# Binding a mixed nonpolar and charged surface on a dihydroneopterin aldolase/epimerase domain

The problem at this site was to cover nonpolar side chains while accommodating the glutamates, lysine and small polar groups around them. The target was a dihydroneopterin aldolase/epimerase domain-containing protein from Fastidiosibacteraceae, and the binder was a helical minibinder of 66 residues. All structures and binding effects described here were computed predictions, not measurements.

Target sequence: MYKLKLTEVILDVYLGVYDFEQEQLQQVKLDLIISYHKAPVGCVSDDLNETICYASINELLLKTARQKRYQLIEHLAQSLLDVLKEMLEAYKVDIYLELHKKPPLDNVALASFCVEYVCAR

Starting binder: DPASRRMRRLLRRFERLIDRGRLSEAIDVFLEMLEHRDEWTPEHRRRMKRAFARLHQRAAARAARR

The two are predicted to dock like this:
């Protein structure tokens, strides 16, 4: 079982349905797991061919989060999943991500949304 | 047609930026191409897959040098 993880990626986003949420950035934290269907080539040969680089993934996540204003956490999550699916199409991987935010509810510490893509074998 | 020419232009720019190691700008172009993904052909997808393979390889090599 082979996984690439990015943990607690900080995204600065405009997220929410209220005007104040659309006027100031908030931090949303992302956990990402990419699960390989077979051993990556780099496990066997220390070869950069066919590698997946976490720097490229990080850059894509940051830019997608900043590309527009979002109302719903599920739409942000799906948008991030969609761009990852396109970037990683050739790699036969499953993608799992969680987003965590402080909702505008005084009595709730954290709201989270999770999405998964399972690549067909 | 104009949509096809726009896509070819974007894809050539994406490939060039990757080959020059300009990761941040290459991602910007990819996000622009995504705005028109309903116009993608199998040829566009094939070229993009190859370009992403090079992008990941080059980005990993640059990170290793630091």
């Amino acid at each position: 079982m082979y996984k690439l993880k990015l943990t607690e990626v900080i995204l600065d986003v405009y997220l929410g349905v209220y005007d104040f949420e659309q006027e100031q950035l908030q931090q949303v934290k992302l956990d990402l797991i990419i699960s390989y269907h077979k051993a990556p080539v780099g496990c066997v040969s220390d070869d950069l061919n066919e590698t997946i680089c976490y720097a490229s993934i990080n850059e894509l996540l940051l830019k997608t989060a900043r590309q527009k204003r979002y109302q719903l956490i599920e739409h942000l999550a799906q948008s991030l999943l969609d761009v990852l699916k396109e970037m990683l199409e050739a790699y036969k991987v499953d993608i799992y991500l969680e987003l965590h935010k402080k909702p505008p509810l005084d009595n709730v510490a954290l709201a989270s949304f999770c999405v998964e893509y399972v690549c067909a074998r | 047609d104009p949509a096809s020419r726009r896509m070819r232009r974007l894809l050539r720019r994406f490939e060039r930026l990757i080959d020059r190691g300009r990761l941040s700008e290459a991602i910007d172009v990819f996000l622009e191409m995504l705005e028109h993904r309903d116009e993608w052909t199998p040829e566009h997808r094939r070229r993009m897959k190859r370009a992403f393979a090079r992008l990941h390889q080059r980005a990993a090599a640059r990170a290793a040098r630091r």

On the binder's second helix, Ile27, Phe30 and Leu31 gathered around target Leu60, while Ser24 and Asp28 made polar contacts with target Lys63. On the third helix, Phe52 and His56 met target Met87, and His56 also reached the target loop containing Cys53. Each design was made from, and compared with, the best sequence so far, called the parent sequence.

## Isoleucine 27 to valine

Isoleucine 27 to valine tied with the parent sequence in predicted binding. Both side chains reached from the second helix to target Glu59, Leu60 and Lys63, so a branched hydrocarbon shorter by one carbon apparently sufficed. Isoleucine stayed.

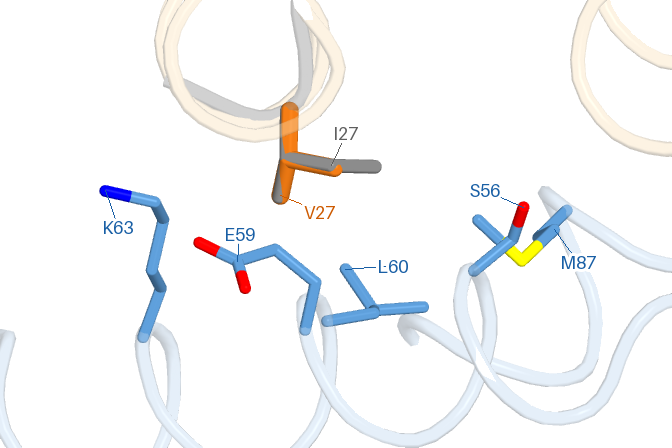
Isoleucine 27 to valine, with the old side chain gray, the new one orange, and target residues including Glu59, Leu60 and Lys63 blue. The close-ups each come from a single predicted structure, whose polar contacts are dashed; only those that persist from model to model count as bonds in the text.

## Leucine 31 to threonine

With leucine 31 to threonine, the modelled hold on the target was looser than the parent's. Leucine had rested against target Leu60 and Lys63, whereas threonine only grazed them and Gln67. Binder His56 also lost target Met87. The shorter, more polar side chain probably covered this patch poorly, and it was dropped.

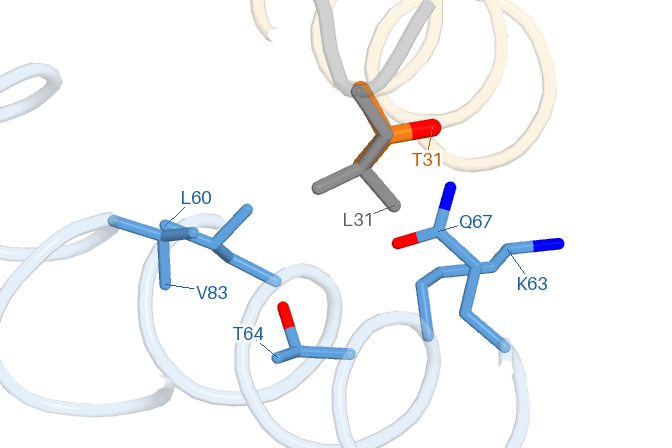
Leucine 31 to threonine beside target Leu60, Lys63 and Gln67.

## Phenylalanine 30 to leucine

Phenylalanine 30 to leucine was predicted to be affinity-neutral. The ring had lain against target Leu60 and Glu86, while leucine only brushed Leu60 and Met87. Binder Leu31 lost target Leu60, but binder Glu35 gained a hydrogen bond to target Gln67 and binder Phe52 met target Glu86. These shifts may have offset each other. Phenylalanine was retained.

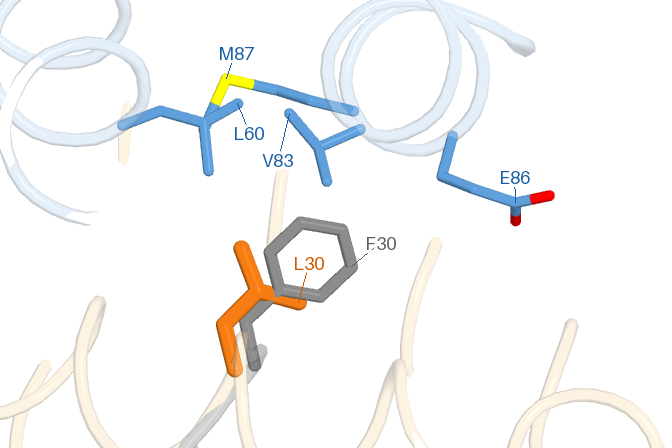
Phenylalanine 30 to leucine among target Leu60, Val83, Glu86 and Met87.

## Histidine 56 to tyrosine

Histidine 56 to tyrosine appeared to impair computed binding and was not kept. Histidine had nestled among target Thr51, Ile52, Cys53, Met87 and Tyr91, hydrogen-bonding to the Cys53 backbone. Tyrosine instead contacted target Leu48, Thr51 and Cys53 without that bond, and binder Ala59 lost Cys53. The larger ring probably could not reproduce histidine's fit.

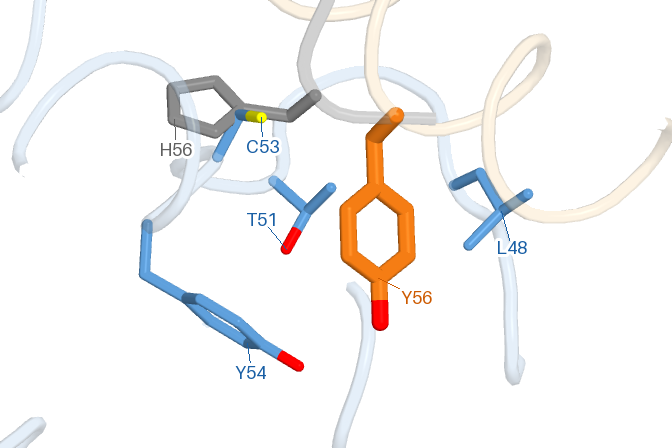
Histidine 56 to tyrosine near target Leu48, Thr51 and Cys53, with the old binder laid onto the new pose.

## Arginine 37 to glutamate

Arginine 37 to glutamate left the predicted hold as it was. This second-helix arginine had only skimmed target Asp82 and Glu86. Glutamate put a like charge near Glu86, and binder Leu23 lost its contacts, yet neither carried an evident cost. Water may have screened the repulsion at this edge. Arginine remained.

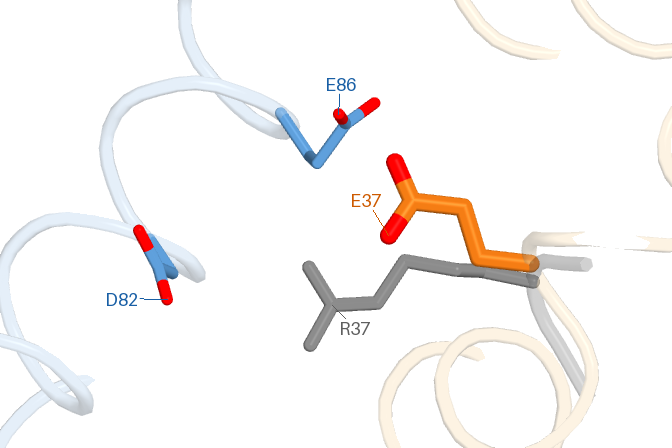
Arginine 37 to glutamate beside target Asp82 and Glu86.

## Leucine 23 to methionine, leucine 31 to glycine, phenylalanine 52 to tyrosine

Against leucine 23 to methionine, leucine 31 to glycine and phenylalanine 52 to tyrosine together, the parent sequence had a large predicted advantage. The original residues had covered target Ser56 and Glu59, Leu60 and Lys63, and Met87, respectively. The variant could not be placed reliably, so its contacts were unknown. Glycine may have cost both packing and helix stability, but no single mutation could be blamed.

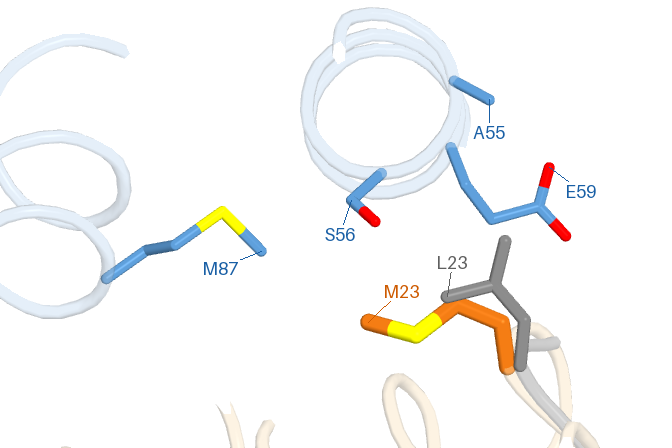
Leucine 23 to methionine near target Ser56 and Glu59, with the variant laid onto the earlier design's pose.

## Serine 24 to tyrosine, leucine 31 to aspartate, histidine 56 to valine

With serine 24 to tyrosine, leucine 31 to aspartate and histidine 56 to valine, the expected hold was far looser than the parent's. No dependable bound arrangement emerged. The mutations removed the side chains that had hydrogen-bonded to target Glu59, Lys63 and Cys53, and put a charge where leucine had met target Leu60. Any of these could have contributed, and none was kept.

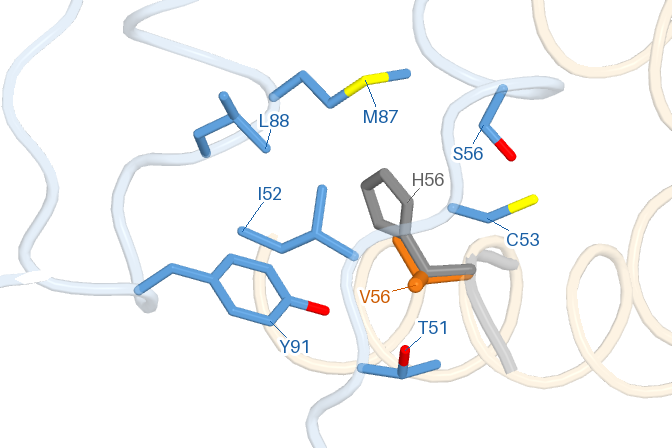
Histidine 56 to valine near target Ile52, Cys53, Met87 and Tyr91, with the variant laid onto the earlier design's pose.

## Leucine 23 to alanine

Leucine 23 to alanine was computed to be affinity-neutral. Leucine had touched target Ser56 and Glu59 from the second helix, and alanine made no lasting contact. Binder Ser24 gained a backbone hydrogen bond with target Lys63, and binder Ile27 reached target Met87. The leucine seemed dispensable, although the parent sequence stood.

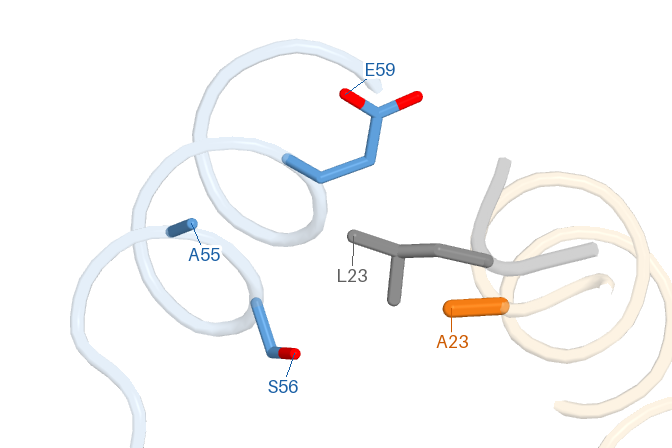
Leucine 23 to alanine beside target Ala55, Ser56 and Glu59.

## Leucine 31 to tyrosine

Leucine 31 to tyrosine appeared to weaken modelled binding and was discarded. The side chain left target Leu60 and Lys63 for Thr64, Gln67 and Val83, hydrogen-bonding to Thr64. Meanwhile, binder Leu34 lost target Val83 and Glu86. Together with the threonine result, this suggested that position 31 suited a medium-sized aliphatic group.

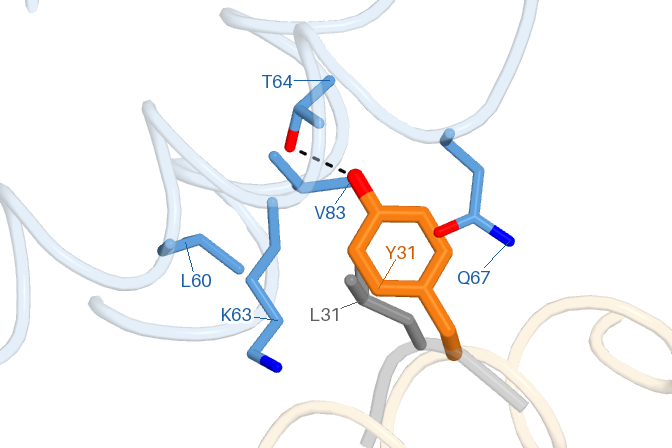
Leucine 31 to tyrosine among target Leu60, Lys63, Thr64, Gln67 and Val83.

## Leucine 34 to arginine

Leucine 34 to arginine left the predicted hold tighter. Arginine preserved this second-helix position's packing against target Val83 and Glu86 and added a salt bridge to Glu86. Its hydrocarbon stem and charged tip plausibly matched a spot where nonpolar surface adjoined an acid. Binder Ala64 also reached target Leu48, although binder Arg45 lost its bridges to target Glu86 and Glu89, and binder Leu31 lost target Leu60. Arg34 entered the parent sequence.

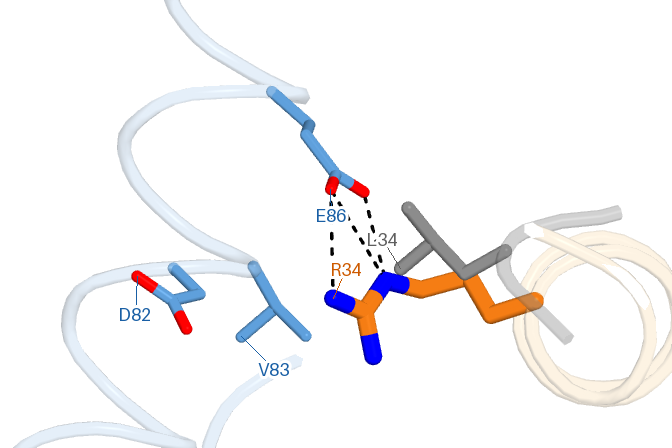
Leucine 34 to arginine beside target Asp82, Val83 and Glu86.

## Leucine 31 to threonine, alongside Arg34

Leucine 31 to threonine, set against the new parent sequence, gave the predicted advantage to the parent. Leucine had contacted target Lys63 and Gln67 here, and threonine kept only Gln67. Packing also disappeared between binder His56 and target Cys53, and between binder Ala64 and target Leu48. Threonine again seemed too short or too polar.

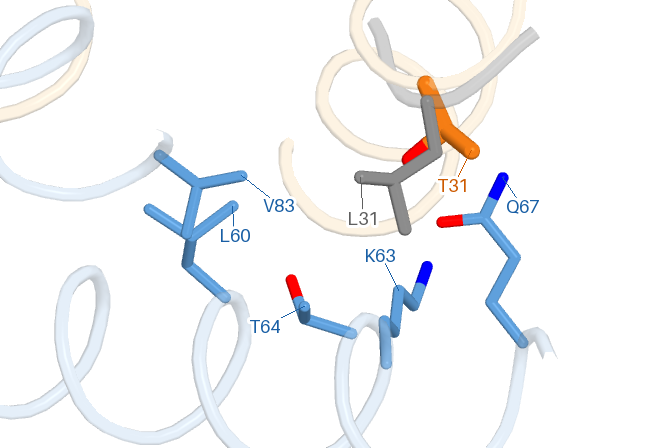
Leucine 31 to threonine near target Lys63, Thr64 and Gln67.

## Isoleucine 27 to threonine

With isoleucine 27 to threonine, the computed hold was looser than the parent's. Both residues contacted target Glu59, Leu60 and Lys63, and binder Arg37 gained target Glu86, so the contacts did not explain the loss. Because similarly sized valine had been tolerated earlier, the cost of partly burying a hydroxyl was a plausible cause. Isoleucine was kept.

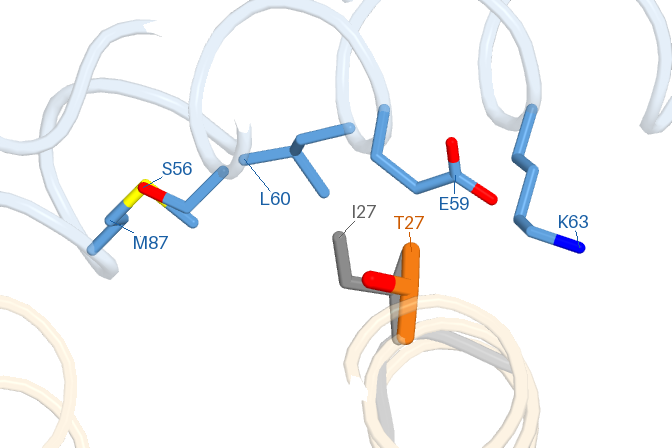
Isoleucine 27 to threonine beside target Glu59, Leu60 and Lys63.

## Phenylalanine 30 to lysine, leucine 31 to tyrosine, histidine 56 to leucine

Combining phenylalanine 30 to lysine, leucine 31 to tyrosine and histidine 56 to leucine was predicted to be strongly affinity-reducing. The binder's placement was too uncertain to read contacts. A charge had replaced the ring beside target Leu60, the side-chain bond to target Cys53 was no longer possible, and binder Tyr31 had already been unfavorable alone. Their shares could not be separated, and all were dropped.

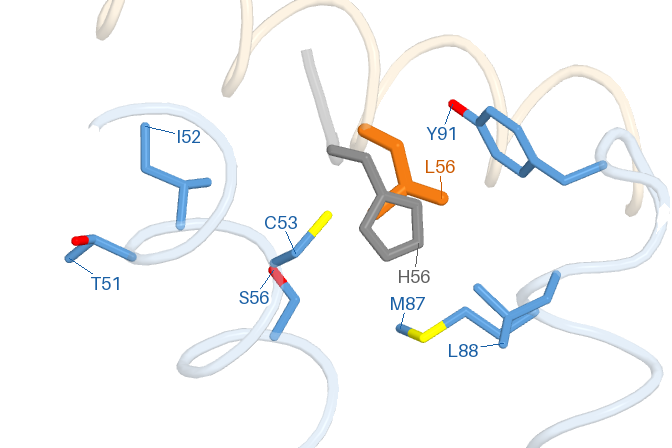
Histidine 56 to leucine among target Ile52, Cys53, Met87 and Tyr91.

## Phenylalanine 52 to tyrosine

Phenylalanine 52 to tyrosine appeared to impair predicted binding severely. Phenylalanine had rested on target Met87. Tyrosine kept that contact, added Glu86 and Glu89, and hydrogen-bonded to Glu86, while binder Arg34 lost its packing on that glutamate. The hydroxyl may have disturbed the arrangement there, though the contacts did not fully explain so large a loss. Phenylalanine stayed.

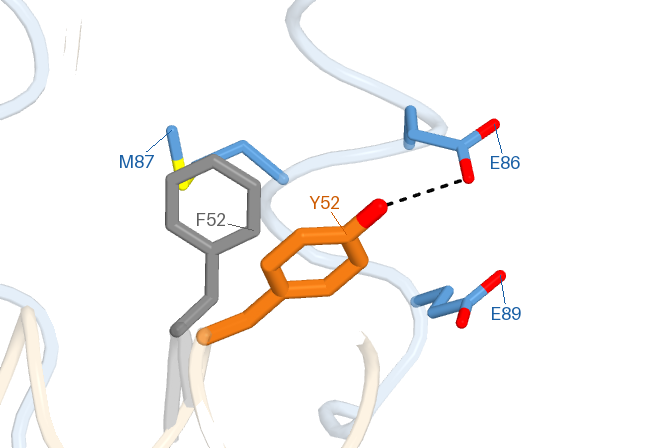
Phenylalanine 52 to tyrosine beside target Glu86, Met87 and Glu89.

## Alanine 53 to valine

Alanine 53 to valine left the modelled hold tighter. On the third helix, alanine had scarcely reached target Ala90 and Tyr91, whereas valine settled against Tyr91, probably filling spare room beside the ring. Binder Gln57 also gained packing and a hydrogen bond with target Asn49, although some packing was lost elsewhere, including that of binder His56 on target Cys53. Val53 joined Arg34 in the parent sequence.

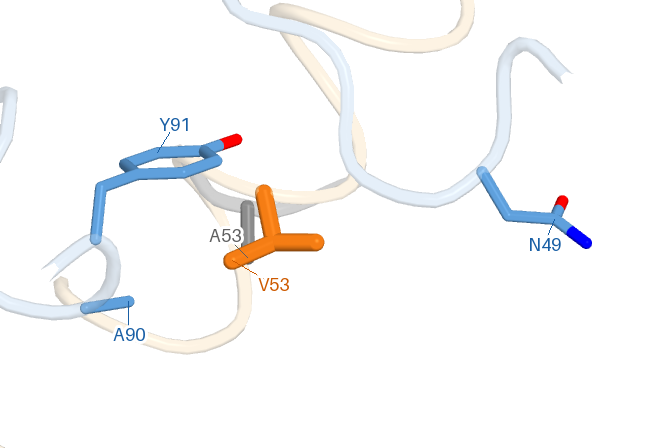
Alanine 53 to valine near target Asn49, Ala90 and Tyr91.

## Histidine 56 to serine

Histidine 56 to serine gave a large predicted advantage to the parent sequence. Serine still hydrogen-bonded to the backbone of target Cys53 and touched that residue, but it lost histidine's contacts with target Ile52, Met87 and Tyr91. Binder Ser24 also lost its bond to target Glu59. The Cys53 bond alone was apparently insufficient without a ring that fitted the surrounding space.

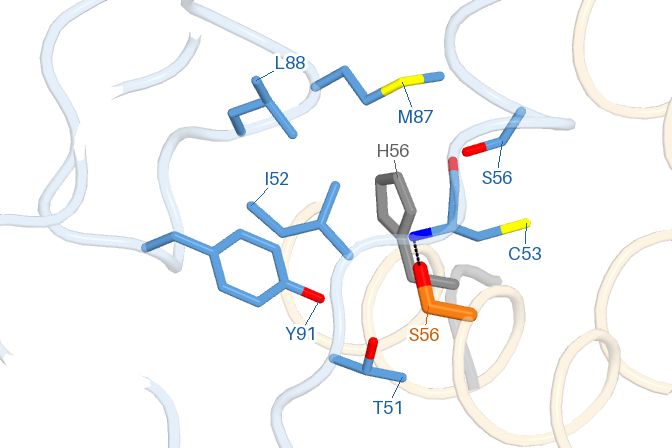
Histidine 56 to serine among target Ile52, Cys53, Met87 and Tyr91.

## Alanine 59 to serine, alanine 61 to glutamate, alanine 63 to glutamate

With alanine 59 to serine, alanine 61 to glutamate and alanine 63 to glutamate, the expected hold was firmer than the parent's. Ser59 kept alanine's contact with target Cys53 and added a hydrogen bond to target Ser56. Glu61 lay against target Leu48, which alanine had only brushed, and Glu63 reached target Ala55 from a previously unengaged position. Longer side chains seemed to extend the third helix's footprint, but none was tested alone. All three were carried forward.

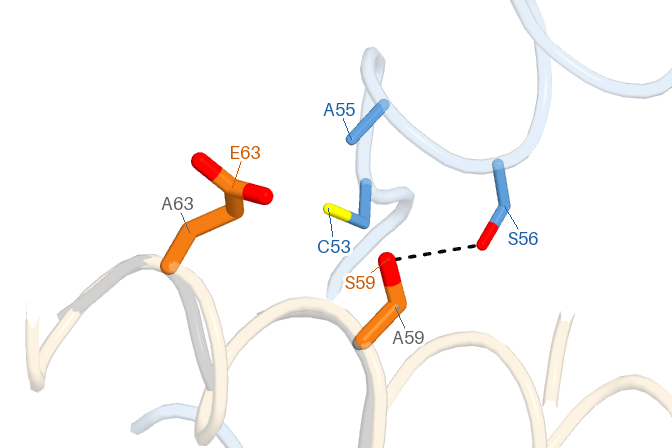
Alanine 59 to serine and alanine 63 to glutamate beside target Cys53, Ala55 and Ser56.

## Phenylalanine 30 to tyrosine, arginine 34 to lysine, serine 59 to alanine

Phenylalanine 30 to tyrosine, arginine 34 to lysine and serine 59 to alanine were together computed to be affinity-reducing. Tyrosine kept the ring's contacts with target Leu60, Val83 and Glu86 and hydrogen-bonded to Glu86. Lysine retained target Val83 but lost arginine's packing and salt bridge with Glu86, and alanine gave up the bond to target Ser56. The losses may have outweighed the new bond, though no mutation was isolated. None was adopted.

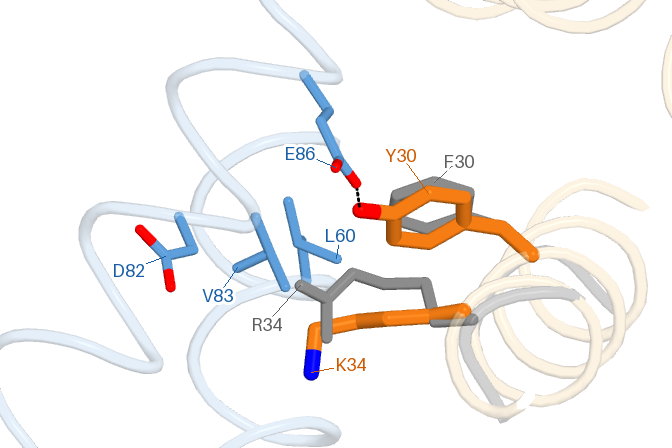
Phenylalanine 30 to tyrosine and arginine 34 to lysine near target Leu60, Val83 and Glu86.

## Isoleucine 27 to leucine

Isoleucine 27 to leucine appeared to have no effect on predicted binding, and isoleucine remained. Leucine met the same target residues, Glu59, Leu60 and Lys63. Alongside the valine and threonine results, this suggested that nonpolar character mattered more here than exact branching.

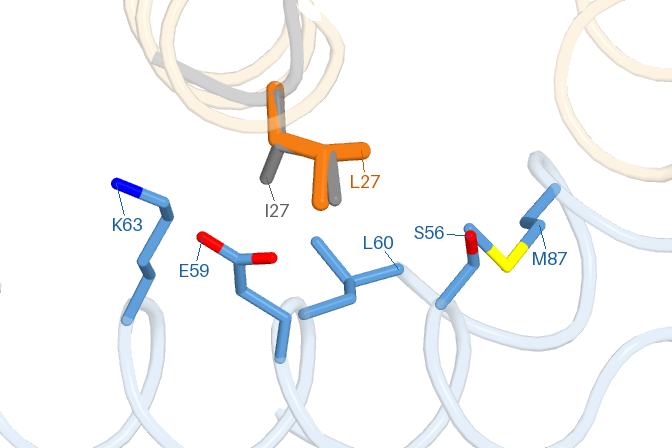
Isoleucine 27 to leucine beside target Glu59, Leu60 and Lys63.

## The resulting binder and the target's preferences

The best design combined leucine 34 to arginine, alanine 53 to valine, alanine 59 to serine, alanine 61 to glutamate and alanine 63 to glutamate. It was predicted to bind far better than the starting binder, and its interface was modelled with confidence.

Final binder: DPASRRMRRLLRRFERLIDRGRLSEAIDVFLEMREHRDEWTPEHRRRMKRAFVRLHQRSAEREARR

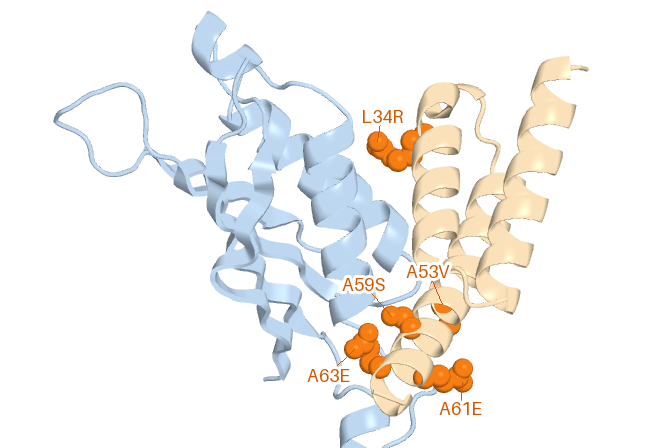
The whole final complex, with the target pale blue, the binder pale orange, and side chains that differ from the start as orange spheres.

On the binder's second helix, the predictions favored aliphatic side chains facing target Leu60 and Lys63: isoleucine, valine or leucine at position 27, and leucine at 31. Position 30 accepted phenylalanine or leucine. Arginine was preferred to leucine at 34, where it covered target Val83 and paired with Glu86. Binder Arg37 also bridged to target Glu86 in the final model, though it had tolerated charge reversal earlier. Binder Ser24 and Asp28 supplied polar contacts to target Lys63 but were never varied alone.

On the third helix, the predictions favored Phe52 against target Met87, Val53 against target Tyr91, and His56 for its combination of ring packing and a hydrogen bond to the target's Cys53 backbone. Binder Ser59, Glu61 and Glu63 were favored as a group. The predictions argued against threonine at 27, threonine or tyrosine at 31, tyrosine at 52, and serine or tyrosine at 56. Added hydrogen bonds did not rescue tyrosine at 31 or 52, and the favored mutations were those that kept a position's existing packing while reaching a neighboring charge or surface.